Engineer: The target is a PEGA domain-containing protein from Myxococcota: MSFVTRTLAGLAIVLSTSAAVVACRPAAEPRTVSMRMVGSPANASVTIDDIFVGRLDIVAARGVALPVGTHRVSVEAPGYLPWDKIVEAKEGAGPVRLEVRLVATPD

The starting nanobody, numbered sequentially along its chain, is: QVQLVESGGALVQPGGSLRLSCAASGFILSLTRNSWYRQAPGKEREWVAAIASVLAYTSYEDSVKGRFTISRDDARNTVYLQMNSLKPEDTAVYYCARRPLLGVDGERYWGQGTQVTVSS

Every structure and binding outcome here is predicted rather than measured.

How does the binder fare with p.Leu31Tyr + p.Ser53Asn + p.Val54Asp, in CDR1 and CDR2?

Analyst: This variant is predicted to impair binding, so the start remains our reference. Binder Leu31 originally rests on target Val53, Ser53 grazes target Ile51, and Val54 meets target Ile48 and Pro67. Aspartate may suit that nonpolar patch poorly, but the variant has no reliable pose and no single replacement can be blamed.

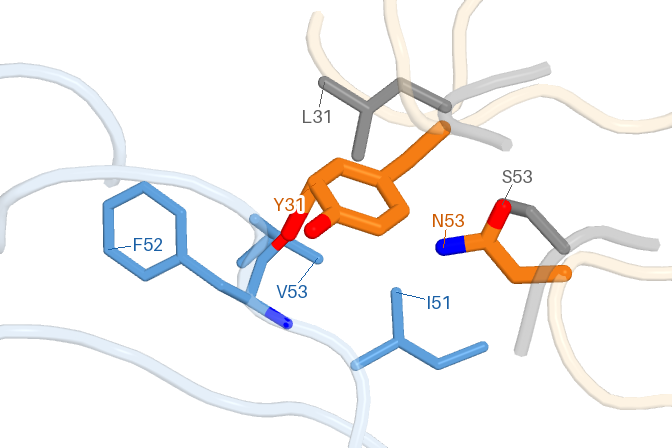
Replacements p.Leu31Tyr + p.Ser53Asn, with old side chains gray, new ones orange, and target Ile51, Phe52 and Val53 blue. These views use one predicted model apiece and draw its polar contacts as dashes; some don't hold up in repeat predictions, and the text doesn't count them.

Engineer: What about p.Gly103Arg in CDR3?

Analyst: It is computed to be unfavorable. The glycine makes a backbone-to-backbone hydrogen bond with target Gly63, while the arginine variant cannot be placed with confidence. Such a close approach of main chains probably leaves little room for a side chain.

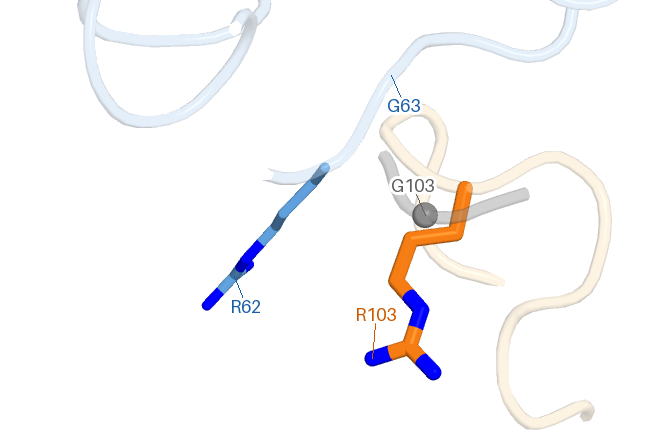
Replacement p.Gly103Arg beside target Arg62 and Gly63.

Engineer: And p.Tyr57Arg in CDR2?

Analyst: That is predicted to be tolerated, without displacing the reference. Tyrosine's contact with target Pro67 gives way to a hydrogen bond from arginine to the backbone of target Val68. Elsewhere, binder Leu101 gains target Val53, while Trp47 loses its backbone bond to target Ala27, so the exchanges may cancel.

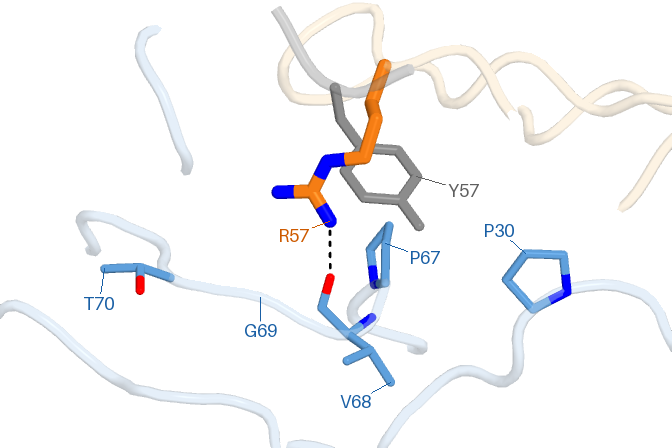
Replacement p.Tyr57Arg near target Pro67, Val68 and Thr70.

Engineer: What does p.Ala52Phe do in the same loop?

Analyst: It is about level by the score and is not kept. Alanine hardly reaches target Pro67, whereas the ring lies against both Pro67 and Thr32. Binder Arg33 loses its own contact with Thr32, perhaps offsetting the added packing.

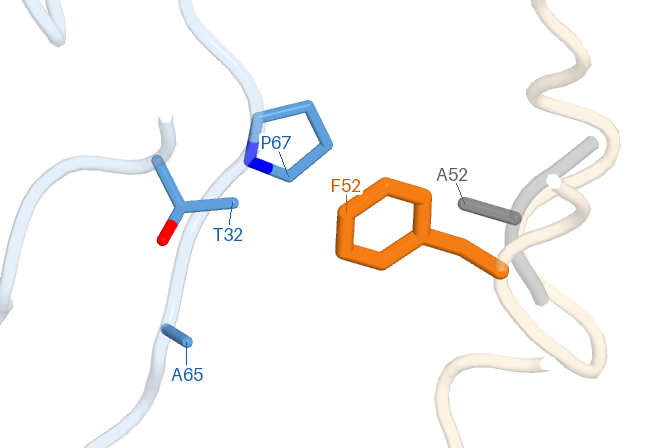
Replacement p.Ala52Phe with target Thr32, Ala65 and Pro67.

Engineer: How about p.Leu31Ser in CDR1?

Analyst: Predicted binding is essentially unchanged, and the reference stays. Leucine's packing against target Val53 goes, and serine only brushes target Phe52. Binder Leu102 picks up Val53, which may compensate.

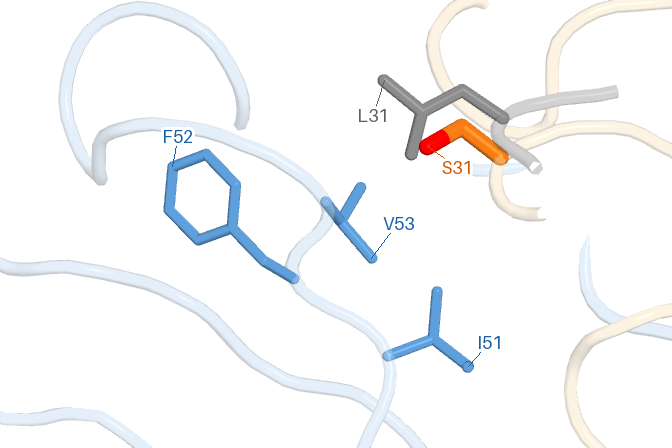
Replacement p.Leu31Ser beside target Ile51, Phe52 and Val53.

Engineer: What happens with p.Val54Thr + p.Ser59Tyr + p.Gly103Ser, across CDR2 and CDR3?

Analyst: The combination is inferior by the score. It yields no dependable pose. In the reference, binder Val54 sits against target Ile48 and Pro67, Ser59 skims target Pro30, and Gly103 bonds to target Gly63. Losing the glycine is a plausible cause, though it is not isolated here.

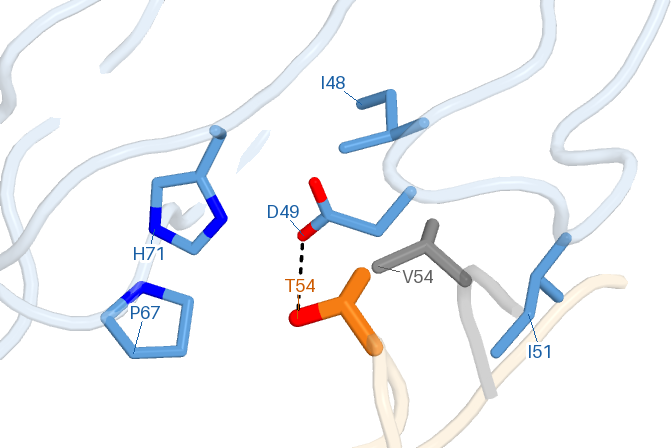
Replacement p.Val54Thr near target Ile48, Asp49 and Pro67.

Engineer: And p.Ala50Arg + p.Leu101Arg + p.Gly103Glu, in those same loops?

Analyst: This is predicted to be severely damaging. Binder Ala50 lies just within reach of target Glu29, while Leu101 touches target Val64 and pairs its backbone with target Ala65. Long charged side chains at 101 and 103 could disrupt the main-chain pairing, but there is no trustworthy pose to confirm it.

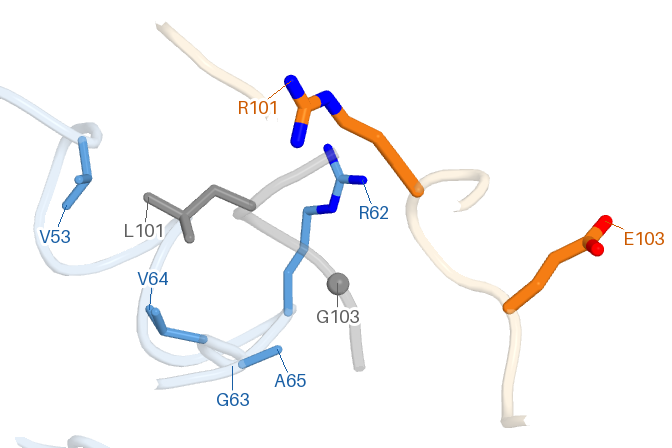
Replacements p.Leu101Arg + p.Gly103Glu, laid onto the reference pose, with target Gly63, Val64 and Ala65.

Engineer: What of p.Leu55Glu + p.Tyr57Phe + p.Gly103Asn?

Analyst: Together they are predicted to impair binding. Binder Leu55 originally grazes target Asp49, and Tyr57 leans on target Pro67; their replacements' contacts are uncertain. Glutamate might repel Asp49, although the loss of binder Gly103 opposite target Gly63 is again a suspect.

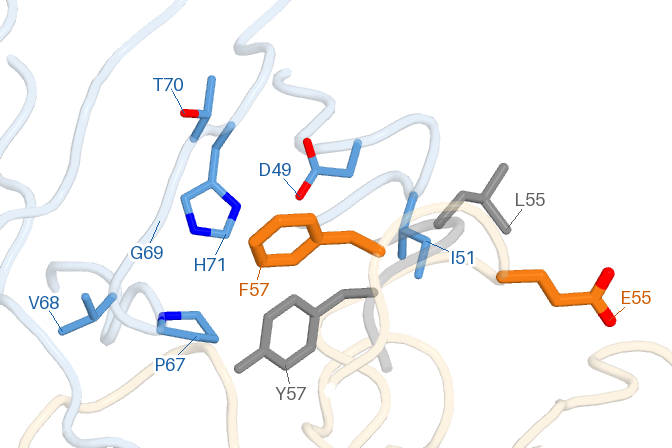
Replacements p.Leu55Glu + p.Tyr57Phe near target Asp49, Pro67 and His71.

Engineer: How does p.Val104Trp in CDR3 compare?

Analyst: It is computed to be unfavorable. Valine fits against target Ser34 and Gly63, and with tryptophan no convincing arrangement emerges. The indole may be too bulky beside the paired backbones.

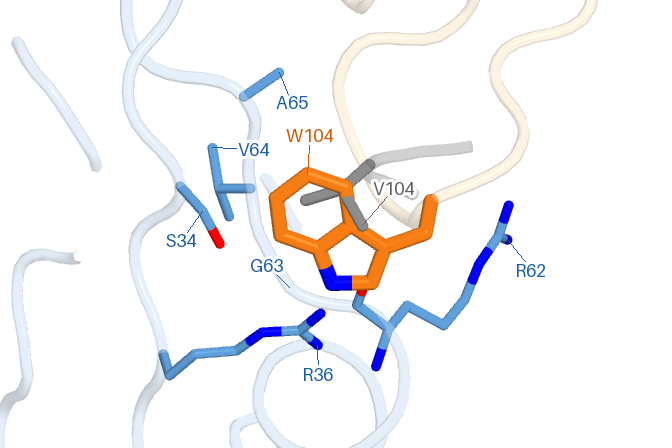
Replacement p.Val104Trp, laid onto the reference pose, with target Ser34, Arg36 and Gly63.

Engineer: What about p.Arg33Leu in CDR1?

Analyst: It is predicted to improve binding greatly and becomes the reference. Arginine forms a salt bridge with target Glu29 and touches Thr32; leucine simply packs against Glu29. Binder Arg99 now hydrogen-bonds to Thr32, and Tyr57 reaches target Pro30, though Tyr37 loses its bond to Glu29. A compact nonpolar side chain may let its neighbors settle better, outweighing the salt bridge.

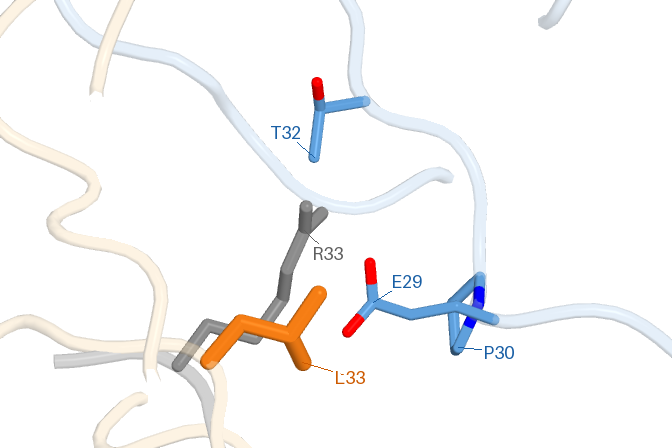
Replacement p.Arg33Leu with target Glu29, Pro30 and Thr32.

Engineer: On that background, what does p.Arg99Gly do in CDR3?

Analyst: It is far inferior by the score. Glycine removes the side chain that bonds to target Thr32, and the binder's placement becomes uncertain. Added loop flexibility may compound the loss.

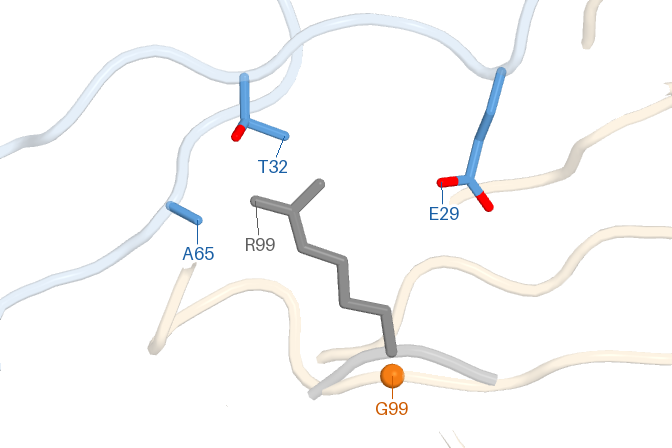
Replacement p.Arg99Gly, laid onto the reference pose, near target Glu29, Thr32 and Ala65.

Engineer: And p.Ser59Leu in CDR2?

Analyst: It is predicted to be tolerated, but is not carried forward. Leucine rests against target Pro30, which serine scarcely reaches, yet the extra contact brings no evident benefit.

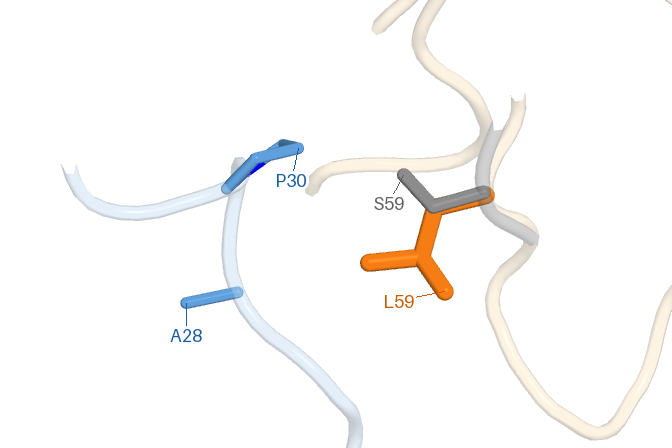
Replacement p.Ser59Leu beside target Ala28 and Pro30.

Engineer: How does p.Ser30Trp fare in CDR1?

Analyst: This one is predicted to be damaging. Serine lightly touches target Ile51, while tryptophan finds no stable partner. Binder Arg99 trades its bond with target Thr32 for a salt bridge to Glu29, and Val54 and Tyr57 lose target Asp49 and Pro30, respectively. The cost therefore seems indirect.

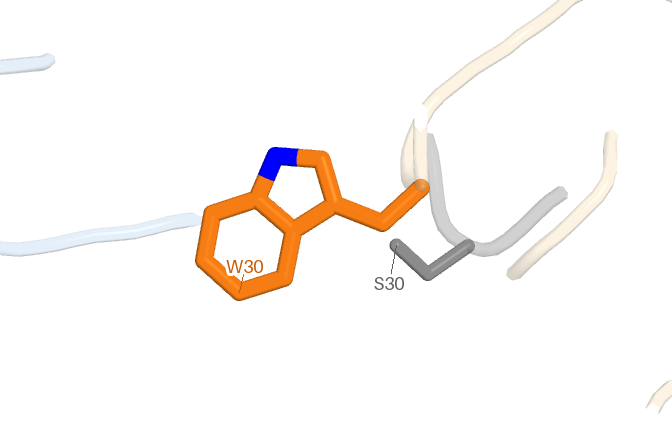
Replacement p.Ser30Trp, with the old binder laid onto the new pose and no target residue close enough to draw.

Engineer: What about p.Leu33Lys + p.Tyr57Gly + p.Val104Ala, one in each CDR?

Analyst: The set is computed to be strongly unfavorable. Lysine gains a salt bridge with target Glu29 and a hydrogen bond to the Pro30 backbone. However, glycine gives up tyrosine's packing against target Pro30 and Pro67, and alanine loses valine's contacts with target Ser34 and Gly63, plus the backbone bond to Arg62. Lost packing may outweigh the polar gains, but the effects cannot be separated.

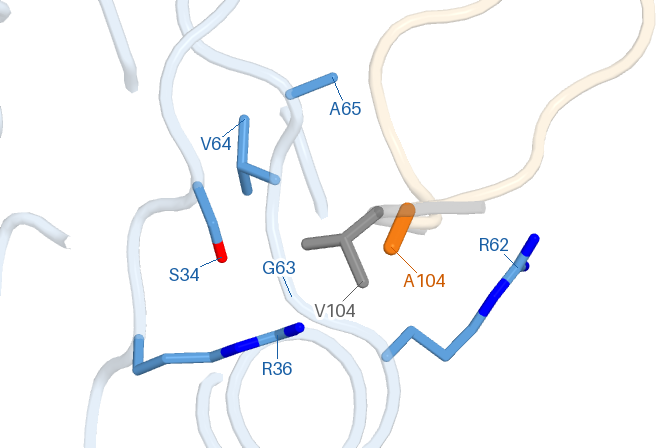
Replacement p.Val104Ala with target Ser34, Arg36, Arg62 and Gly63.

Engineer: What does p.Ala52Phe do with binder Leu33 present?

Analyst: Here it is predicted to be advantageous, and it joins the reference. In place of alanine's glancing contact, the ring lies against target Asp49, Pro67 and His71. Binder Leu31 also gains target Ile51 and Val64, although Val104 loses its backbone bond to target Arg62. The same replacement is neutral alongside Arg33, so its value appears to depend on position 33.

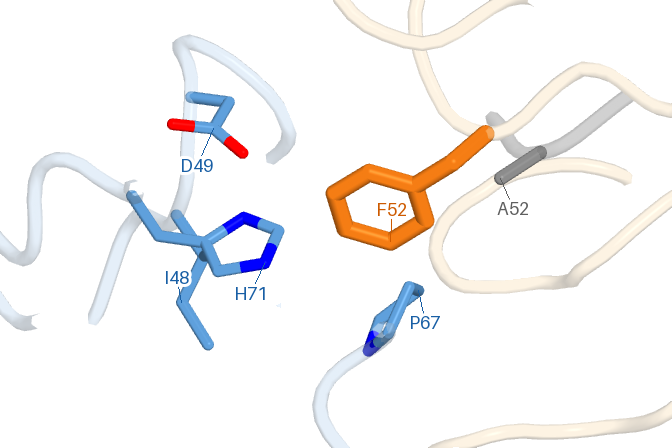
Replacement p.Ala52Phe among target Asp49, Pro67 and His71.

Engineer: And p.Leu33Asn + p.Tyr57Phe + p.Arg108Tyr, again spanning the CDRs?

Analyst: They are predicted to impair binding sharply. The pose shifts, and asparagine fails to keep leucine's contact with target Glu29. Phenylalanine, lacking the hydroxyl, loses tyrosine's bond to the target Thr70 backbone, along with its packing against Thr70 and His71. Binder Tyr108 hydrogen-bonds to Glu29 but cannot reproduce arginine's salt bridge. Any of these could contribute.

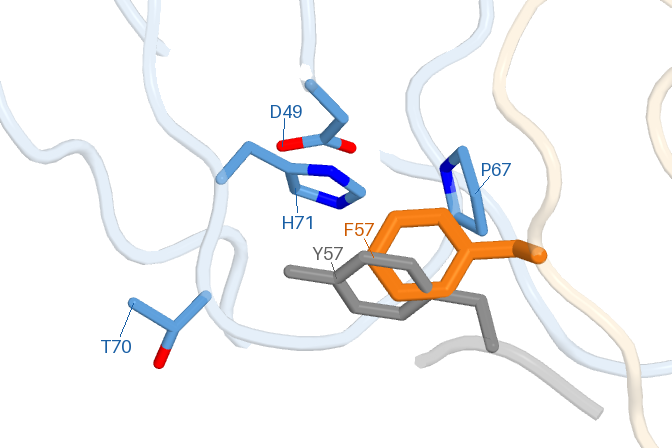
Replacement p.Tyr57Phe near target Pro67, Thr70 and His71.

Engineer: How about p.Leu31Asn in CDR1?

Analyst: By the score it is markedly inferior. Leucine in this reference nestles among target Ile51, Val53 and Val64, whereas asparagine only skims target Ile51, Phe52 and Val53. Serine is tolerated here in the starting design, so a polar residue may cost more once leucine is this involved in the hydrophobic patch.

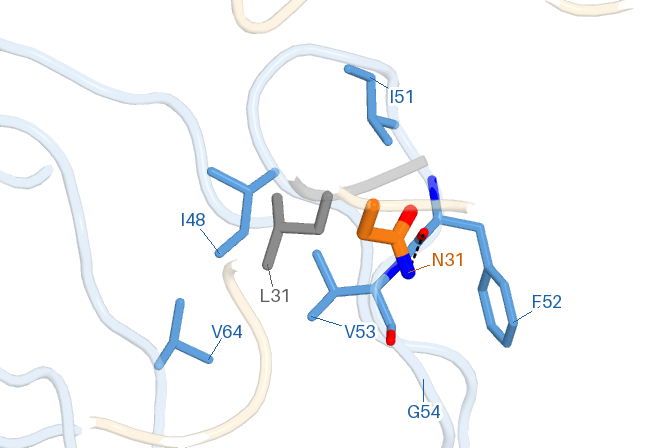
Replacement p.Leu31Asn with target Ile51, Phe52, Val53 and Val64.

Engineer: What happens with p.Ala56Ser + p.Tyr57Arg + p.Pro100Asp, in CDR2 and CDR3?

Analyst: The variant is computed to be favorable, and all three enter the reference. Binder Asp100 forms a salt bridge with target Arg62, where proline has no lasting contact. Arg57 gives up tyrosine's packing but bonds to the backbones of both target Val68 and Thr70. Neither residue at 56 engages steadily, and binder Leu31 loses target Ile51 and Val64. The new polar contacts may explain the gain, but no replacement can take sole credit.

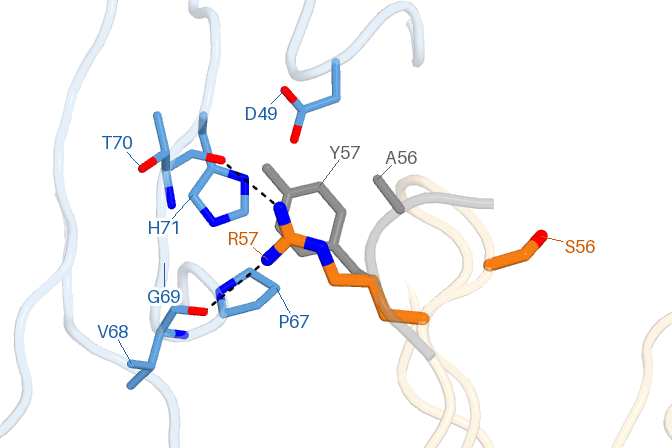
Replacements p.Ala56Ser + p.Tyr57Arg near target Val68, Thr70 and His71.

Engineer: And p.Leu33Trp in CDR1?

Analyst: It is predicted to impair binding, so leucine stays. Tryptophan keeps the packing against target Glu29, adds a hydrogen bond to it, and reaches target Pro30 and Pro67. Meanwhile binder Ala50 and Phe52 lose Pro30, and Ser35 loses its packing with Glu29, suggesting that the large ring crowds its neighbors.

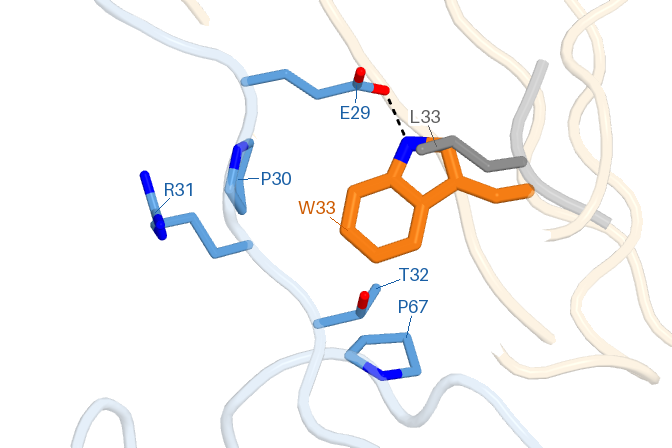
Replacement p.Leu33Trp with target Glu29, Pro30 and Pro67.

Engineer: Which design is best overall?

Analyst: The one carrying p.Arg33Leu + p.Ala52Phe + p.Ala56Ser + p.Tyr57Arg + p.Pro100Asp is far superior to the start by the score, with a confidently predicted interface. Its sequence is: QVQLVESGGALVQPGGSLRLSCAASGFILSLTLNSWYRQAPGKEREWVAAIFSVLSRTSYEDSVKGRFTISRDDARNTVYLQMNSLKPEDTAVYYCARRDLLGVDGERYWGQGTQVTVSS

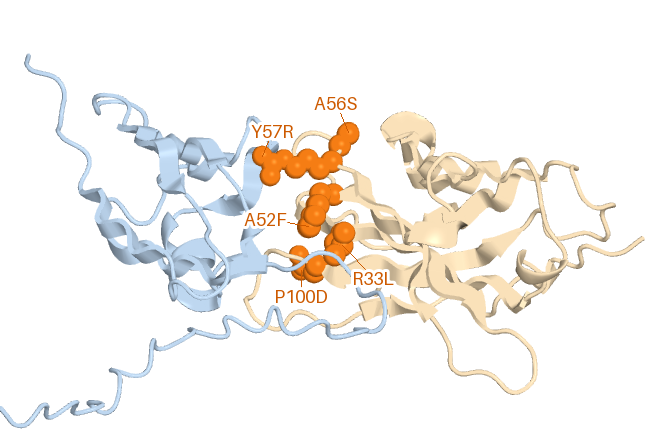
The whole final complex, with the target pale blue, the binder pale orange, and side chains that differ from the start as orange spheres.

Engineer: So what does this target want from a binder?

Analyst: The predictions favor a CDR3 whose backbone pairs with the target from Arg62 to Ala65, using Leu101, glycine at 103 and a modestly sized Val104. Around it, binder Arg99 bonds to target Thr32, while Asp100 and Arg108 complement the charges of target Arg62 and Glu29. Binder Ser35 and Tyr37 also bond to Glu29, and framework Trp47 covers the target loop from Ala27 to Pro30, though these three are never varied.

In the binder's other loops, the predictions favor a medium nonpolar side chain at 33, an aromatic ring at 52 to accompany it, hydrophobic residues at 31 and probably 54, and a hydrogen-bond donor at 57 that reaches the target backbone. They argue against replacing Gly103, removing the Arg99 side chain, or putting tryptophan at 30, 33 or 104. They also disfavor a positive charge at 33, even when it pairs with target Glu29.